# Mutating a nanobody against a DUF6538 domain-containing protein

The target was a DUF6538 domain-containing protein from Aquitalea sp. LB_tupeE.

Target sequence: MSKTAHVVRRGAVYYYRLRVPADLLEHYGKDEIIFSLKTKDAAEAKLKAADEGLRLQGEFSVLRQAMKANLVSGLTP

Starting nanobody, numbered sequentially along the chain: DVQLVESGGGLVQPGGSLRLSCAYSGSNITLRAADWYRQAPGKERELVAGIYPYGSRSADSTNYADSVKGRFTISRDSAKNTVYLQMNSLKPEDTAVYYCNAEFYIPYSIRDYWGQGTQVTVSS

Here is the predicted structure of the unmutated complex.
Amino acid sequence: MSKTAHVVRRGAVYYYRLRVPADLLEHYGKDEIIFSLKTKDAAEAKLKAADEGLRLQGEFSVLRQAMKANLVSGLTP
Amino acid sequence: DVQLVESGGGLVQPGGSLRLSCAYSGSNITLRAADWYRQAPGKERELVAGIYPYGSRSADSTNYADSVKGRFTISRDSAKNTVYLQMNSLKPEDTAVYYCNAEFYIPYSIRDYWGQGTQVTVSS
């Protein structure tokens, strides 16, 4: 859910900003995901950010599933 | 292996029209946003127009530089994986290399790519 996804303003333009969860840092190679929402309108930015947040949450879930599968297949006692 | 190919540039007289195309291709990509930029000799690259088709709304979000509002229209055709820039009422100051910049969701990433550029020359 996009409750933790926040809209930040850089100059006149709104950006999406989300801290990368600790377990995914190696995959993303940075501690923040940040990109332009390409709008100067706060209401439009909020709607765009909600859509972007939902997509990212789904991406995190799929990546975490893949990491768990690799850990199980790669472990030997 | 995302590719963007611009086309449609050329020489045109003042008051004329051109339509630029930015065709994109790649595996497992979803277009998030696309922009047209231009760069005239000796000047910095500037944003001309942008389109944001991704999201929960049915209508694309568009924006334009003040210098082109009312003359240029950005659009897209999702069936052809192409973004267009219709340029009307062209002026000598519109002379530049025009670049397509497109952002995609790819597996586990958001990445932008640039086309090679297409020359637009407005001269009598």

All structures and binding outcomes here are predictions from modeled interfaces, not measurements.

## Step 1: P53V

P53V, in CDR2, increased predicted affinity greatly and was kept. The starting nanobody had no reliable pose, whereas this one docked with V53 just grazing target D51. So slight a contact hardly explained the gain; removing proline may have freed the loop to fit.

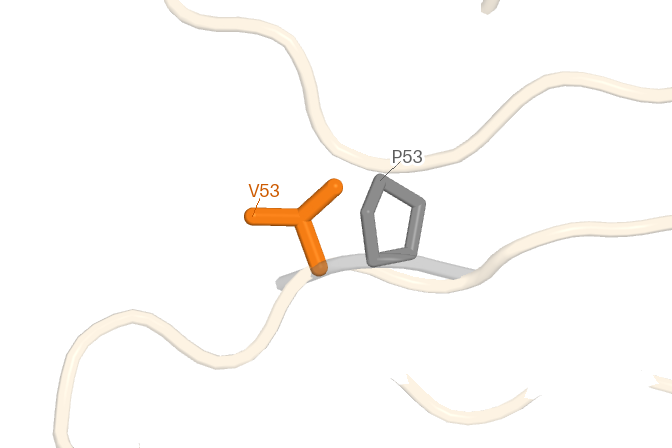
P53V, with no target residue near enough to draw; close-ups show old side chains in gray, new ones in orange and target residues in blue. The close-ups each come from a single predicted structure, whose polar contacts are dashed; some don't hold up in repeat predictions, and the text doesn't count them.

## Step 2: G55Q

With G55Q, also in CDR2, predicted affinity was higher again, and the mutation was carried forward. The backbone hydrogen bond to target D51 persisted, and binder Y52 began packing against target K38. Replacing flexible glycine may have steadied the loop.

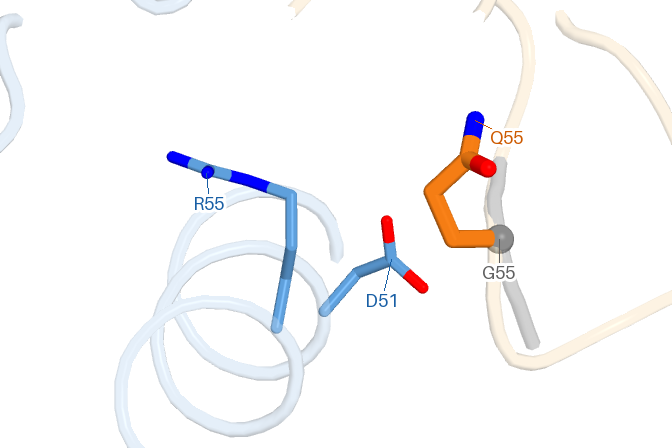
G55Q with target D51 and R55.

## Step 3: Y54R

Y54R was predicted to be very damaging. The tyrosine had lain against target L47, K48 and D51. Arginine traded that packing for a salt bridge to D51, and binder S56 lost its hydrogen bonds to the same aspartate. Charge pairing was apparently a poor substitute for the ring.

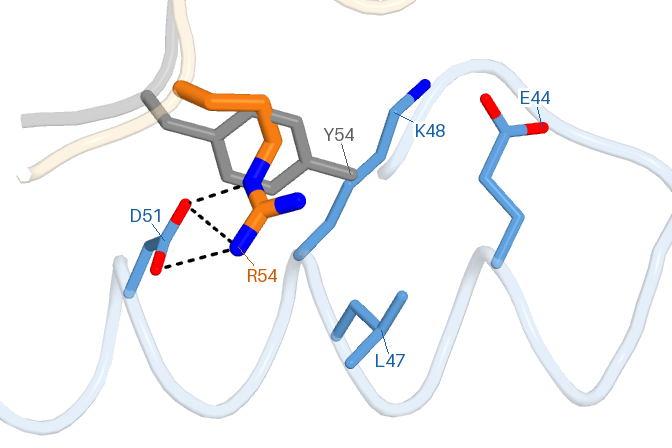
Y54R with target E44, L47, K48 and D51.

## Step 4: Y52R/Y54H/I110D

Y52R/Y54H/I110D was a far poorer predicted binder than the best design so far, and could not be docked reliably. It replaced both CDR2 tyrosines that packed on target K48, and put a charge where CDR3 had met target F35. Any of these could have been responsible.

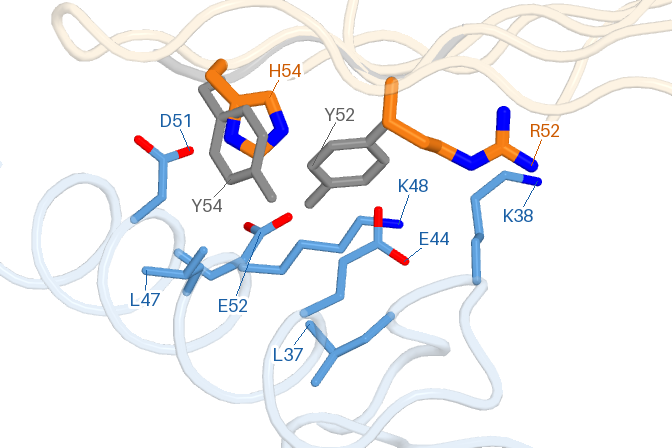
Y54H and Y52R, laid onto the earlier pose, with target L37, K38, E44, L47, K48, D51 and E52.

## Step 5: Q55S

Predicted affinity decreased with Q55S. Serine preserved the backbone hydrogen bond to target D51, but binder Y52 lost its packing on target K38, and binder Y54 on target L47. Glutamine may therefore have helped by positioning its neighbors.

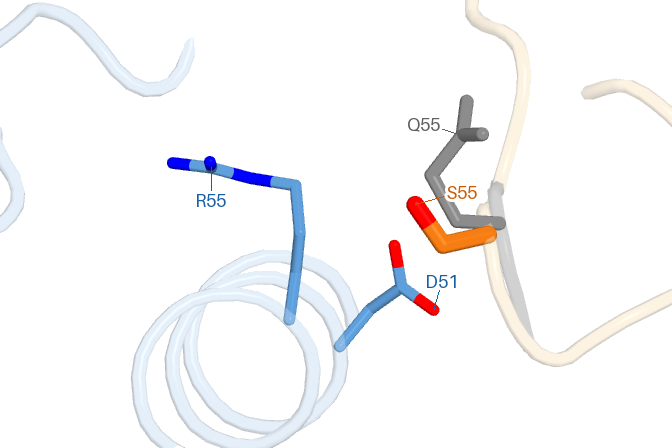
Q55S with target D51 and R55.

## Step 6: Y105L

Y105L, in CDR3, was predicted to be harmful. Tyrosine had hydrogen-bonded to target E52 and packed against both E52 and R55. Leucine, shorter and without a hydroxyl, reached only R55. Binder Y52 also slipped off target K38.

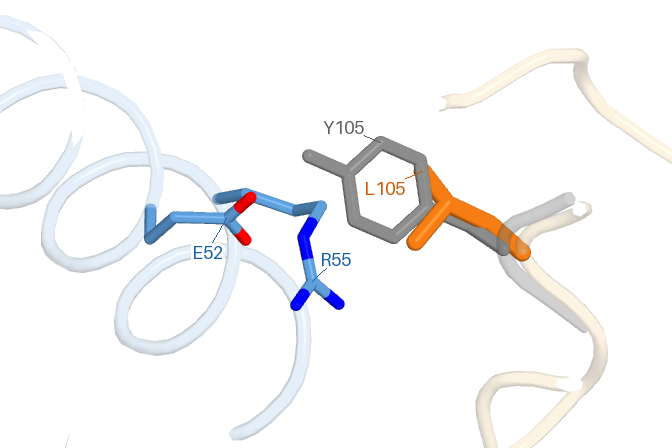
Y105L with target E52 and R55.

## Step 7: Y52E/Y105E/Y108F

For Y52E/Y105E/Y108F, predicted affinity was much lower, and no dependable pose emerged. Two tyrosines that had hydrogen-bonded to target E52 became glutamates, which would be expected to repel it. Binder Y108, previously against target Y28, E59 and L63, changed too, so the cause was not isolated.

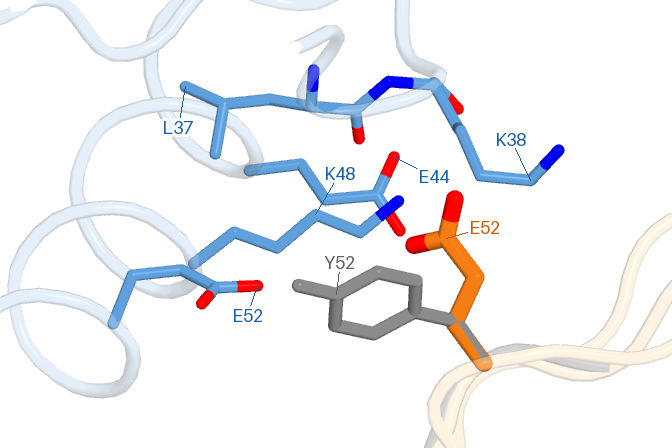
Y52E, laid onto the earlier pose, with target L37, K38, E44, K48 and E52.

## Step 8: Y52F

Y52F was predicted to be harmless, but offered no gain and was not kept. Phenylalanine gave up the hydrogen bond to target E52 while still packing on target K38 and K48. The ring, which can lie along lysine's hydrocarbon stem, seemed to matter more than the hydroxyl.

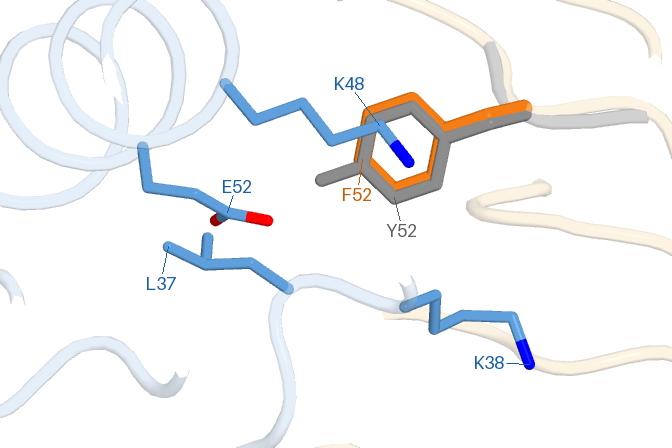
Y52F with target L37, K38, K48 and E52.

## Step 9: A33Q/I106Y/I110M

A33Q/I106Y/I110M left predicted affinity about unchanged and was set aside. The pose shifted. Binder Y106 packed on target E59, V62 and L63, where isoleucine had only brushed E59, and binder residue 110 moved from target F35 to Y28.

Meanwhile, binder residues 33 and 52 loosened their hold on target K38. Binder R32 left target F35 and S36 to pack against E52 and the like-charged R55. Gains and losses may have canceled.

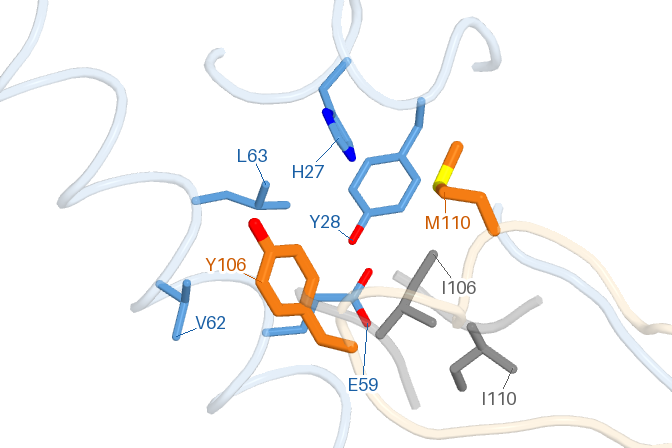
I106Y and I110M, with the old binder laid onto the new pose, beside target H27, Y28, E59, V62 and L63.

## Step 10: R32F

R32F, in CDR1, sharply decreased predicted affinity and left the pose uncertain. Arginine had packed on target F35, hydrogen-bonded to the backbone of target S36 and formed a salt bridge with target E52. Phenylalanine could supply neither polar interaction.

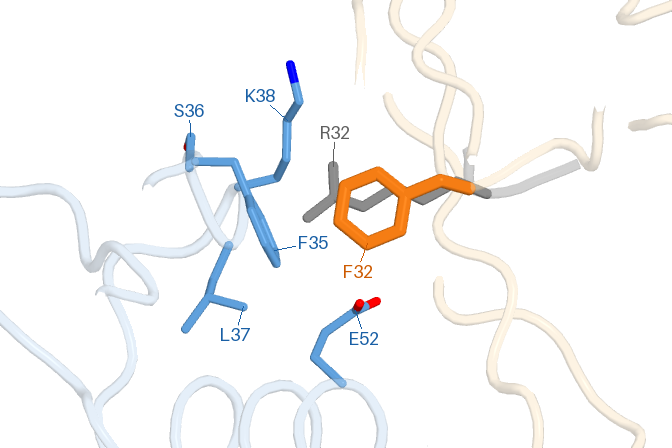
R32F with target F35, S36, L37, K38 and E52.

## Step 11: Q55L

Q55L made a much poorer predicted binder. Leucine retained the backbone hydrogen bond to target D51 and added packing on target D51 and R55, so the contacts did not explain the drop. A hydrophobic side chain may have been ill suited to these charged neighbors.

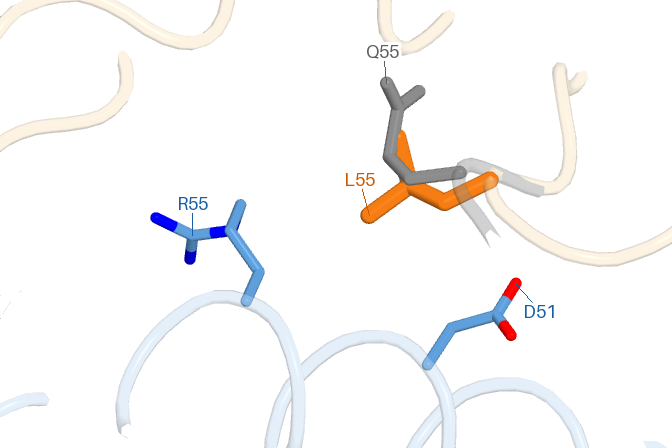
Q55L with target D51 and R55.

## Step 12: R32K/S56T/Y105F

R32K/S56T/Y105F was predicted to be highly damaging. Binder K32 still touched target F35 but lacked arginine's bonds to S36 and E52. Binder F105 lost target E52 as well, and binder Y52 came away from target K38. In CDR2, T56 preserved the hydrogen bonds to target D51 and added packing on target L54, evidently too little to compensate.

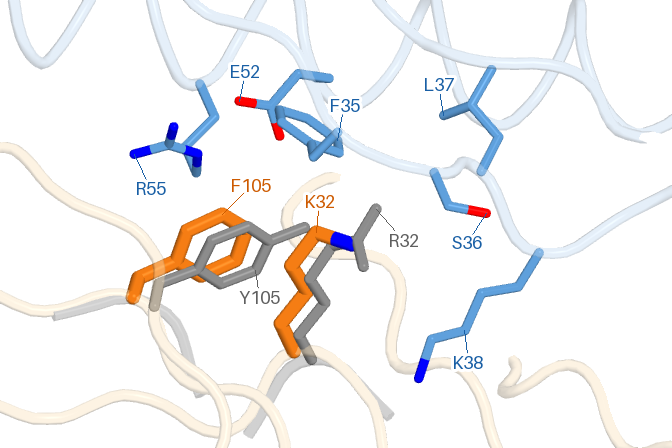
R32K and Y105F with target F35, S36, L37, K38, E52 and R55.

## Step 13: I110S

Predicted affinity fell steeply with I110S, and the model found no convincing pose. Isoleucine had rested against target F35, and small, polar serine probably could not cover that hydrophobic ring.

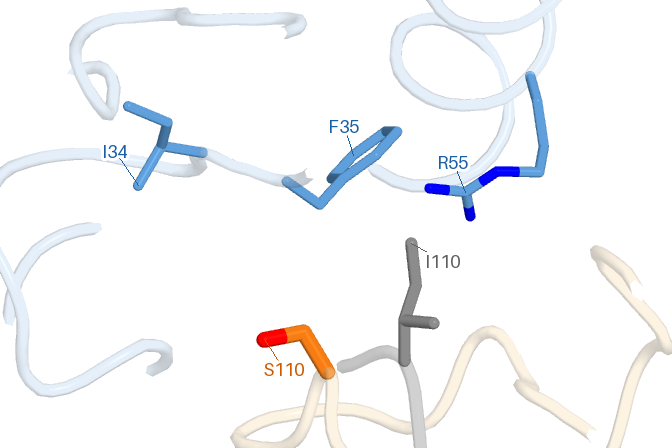
I110S with target I34, F35 and R55.

## Step 14: D35H/Y54S/Q55V

D35H/Y54S/Q55V gave far lower predicted affinity, again without a trustworthy pose. It removed the CDR1 aspartate that formed a salt bridge with target K38, the ring that covered target L47, K48 and D51, and the glutamine gained in step 2. Their effects could not be separated.

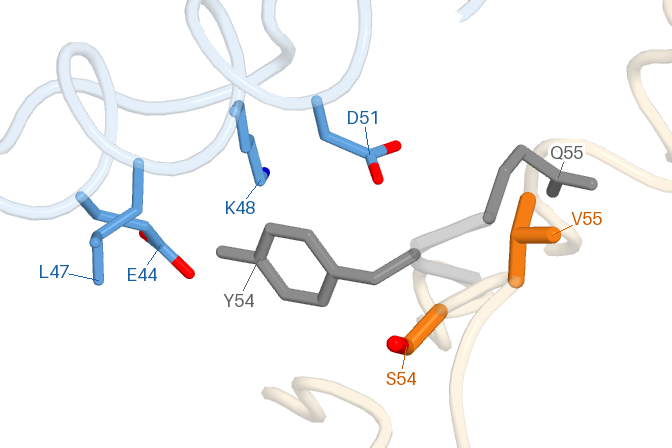
Y54S and Q55V, laid onto the earlier pose, with target E44, L47, K48 and D51.

## Step 15: R32K

R32K alone was predicted to be very harmful. Lysine held on to target F35 and the S36 backbone, but the salt bridge to target E52 disappeared, as did binder Y52's packing on target K38. Positive charge was not enough; arginine's longer, forked end probably let it reach S36 and E52 together.

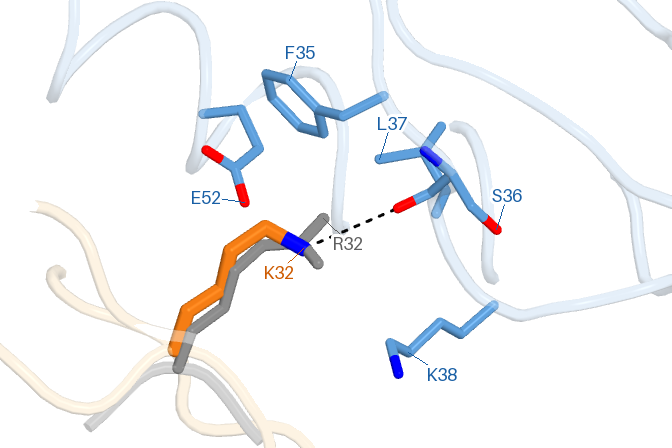
R32K with target F35, S36, L37, K38 and E52.

## Step 16: I110Q

With I110Q, predicted affinity decreased greatly. Glutamine still packed on target F35, and binder Y108 gained contact with target H27. Taken with step 13, this suggested that F35 needed a hydrophobic partner, and that touching it was insufficient.

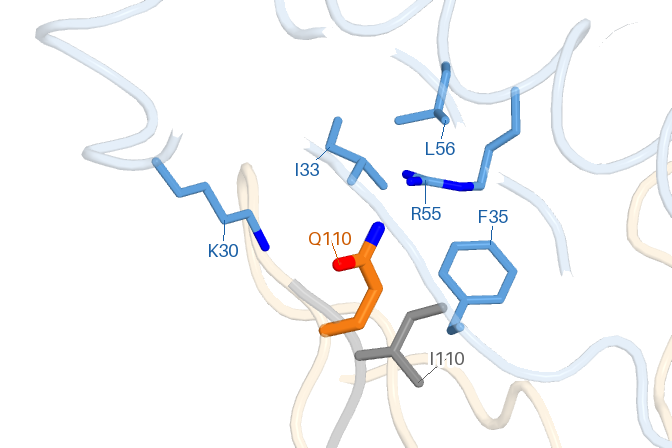
I110Q with target K30, I33, F35, R55 and L56.

## Step 17: S56Y/Y108G/I110V

S56Y/Y108G/I110V was predicted to be advantageous and became the best design so far. Binder Y56 lost serine's side-chain hydrogen bond to target D51 but kept the backbone one, and spread its ring over target D51, L54 and R55. Binder Q55 also gained packing on R55.

In CDR3, G108 exchanged packing on target Y28, E59 and L63 for backbone hydrogen bonds to target K30 and E59, perhaps because glycine let the loop approach closely. Binder V110 maintained hydrophobic contact with target F35. No single mutation could be credited.

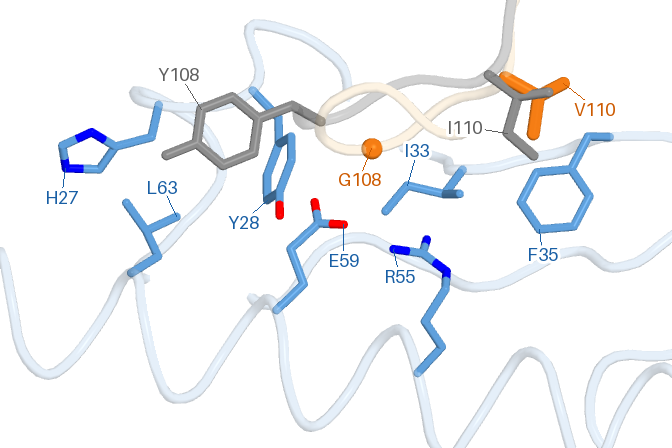
Y108G and I110V with target H27, Y28, I33, F35, R55, E59 and L63.

## The best design and what the target wants

The best design overall carried P53V/G55Q/S56Y/Y108G/I110V. It had a confidently modeled interface and far higher predicted affinity than the starting nanobody.

Final sequence: DVQLVESGGGLVQPGGSLRLSCAYSGSNITLRAADWYRQAPGKERELVAGIYVYQYRSADSTNYADSVKGRFTISRDSAKNTVYLQMNSLKPEDTAVYYCNAEFYIPGSVRDYWGQGTQVTVSS

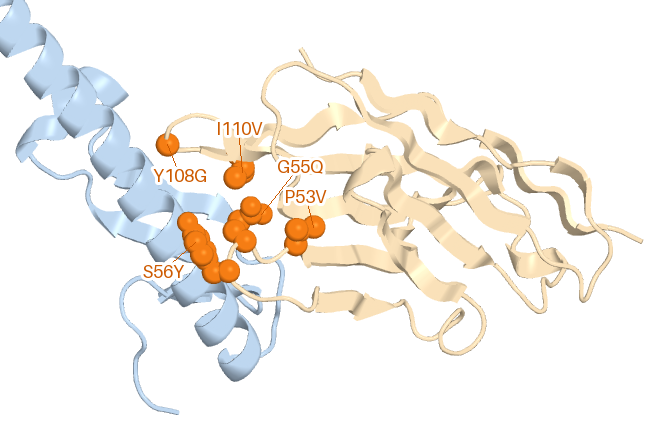
The final complex, with the target in pale blue, the binder in pale orange and the side chains that differ from the start as orange spheres.

The predictions favor aromatic rings against the target helix spanning L47 to R55. Binder position 52 accepted tyrosine or phenylalanine, while 54 and 105 did best with tyrosine. Around these rings, they favor valine over proline at binder position 53 and glutamine over glycine, serine or leucine at 55. Binder Y56 and G108 were favored as a set with V110.

The predictions also favor arginine specifically at binder position 32, linking target F35, S36 and E52, and a hydrophobic residue such as isoleucine or valine at 110, against F35. Binder A33 and D35 met target K38, and framework S61 hydrogen-bonded to target E44, though none was tested alone.

They argue against polar residues at binder position 110, against replacing R32 even with lysine, and against trading the Y54 ring for a salt bridge. Extra contacts alone did not ensure higher predicted affinity.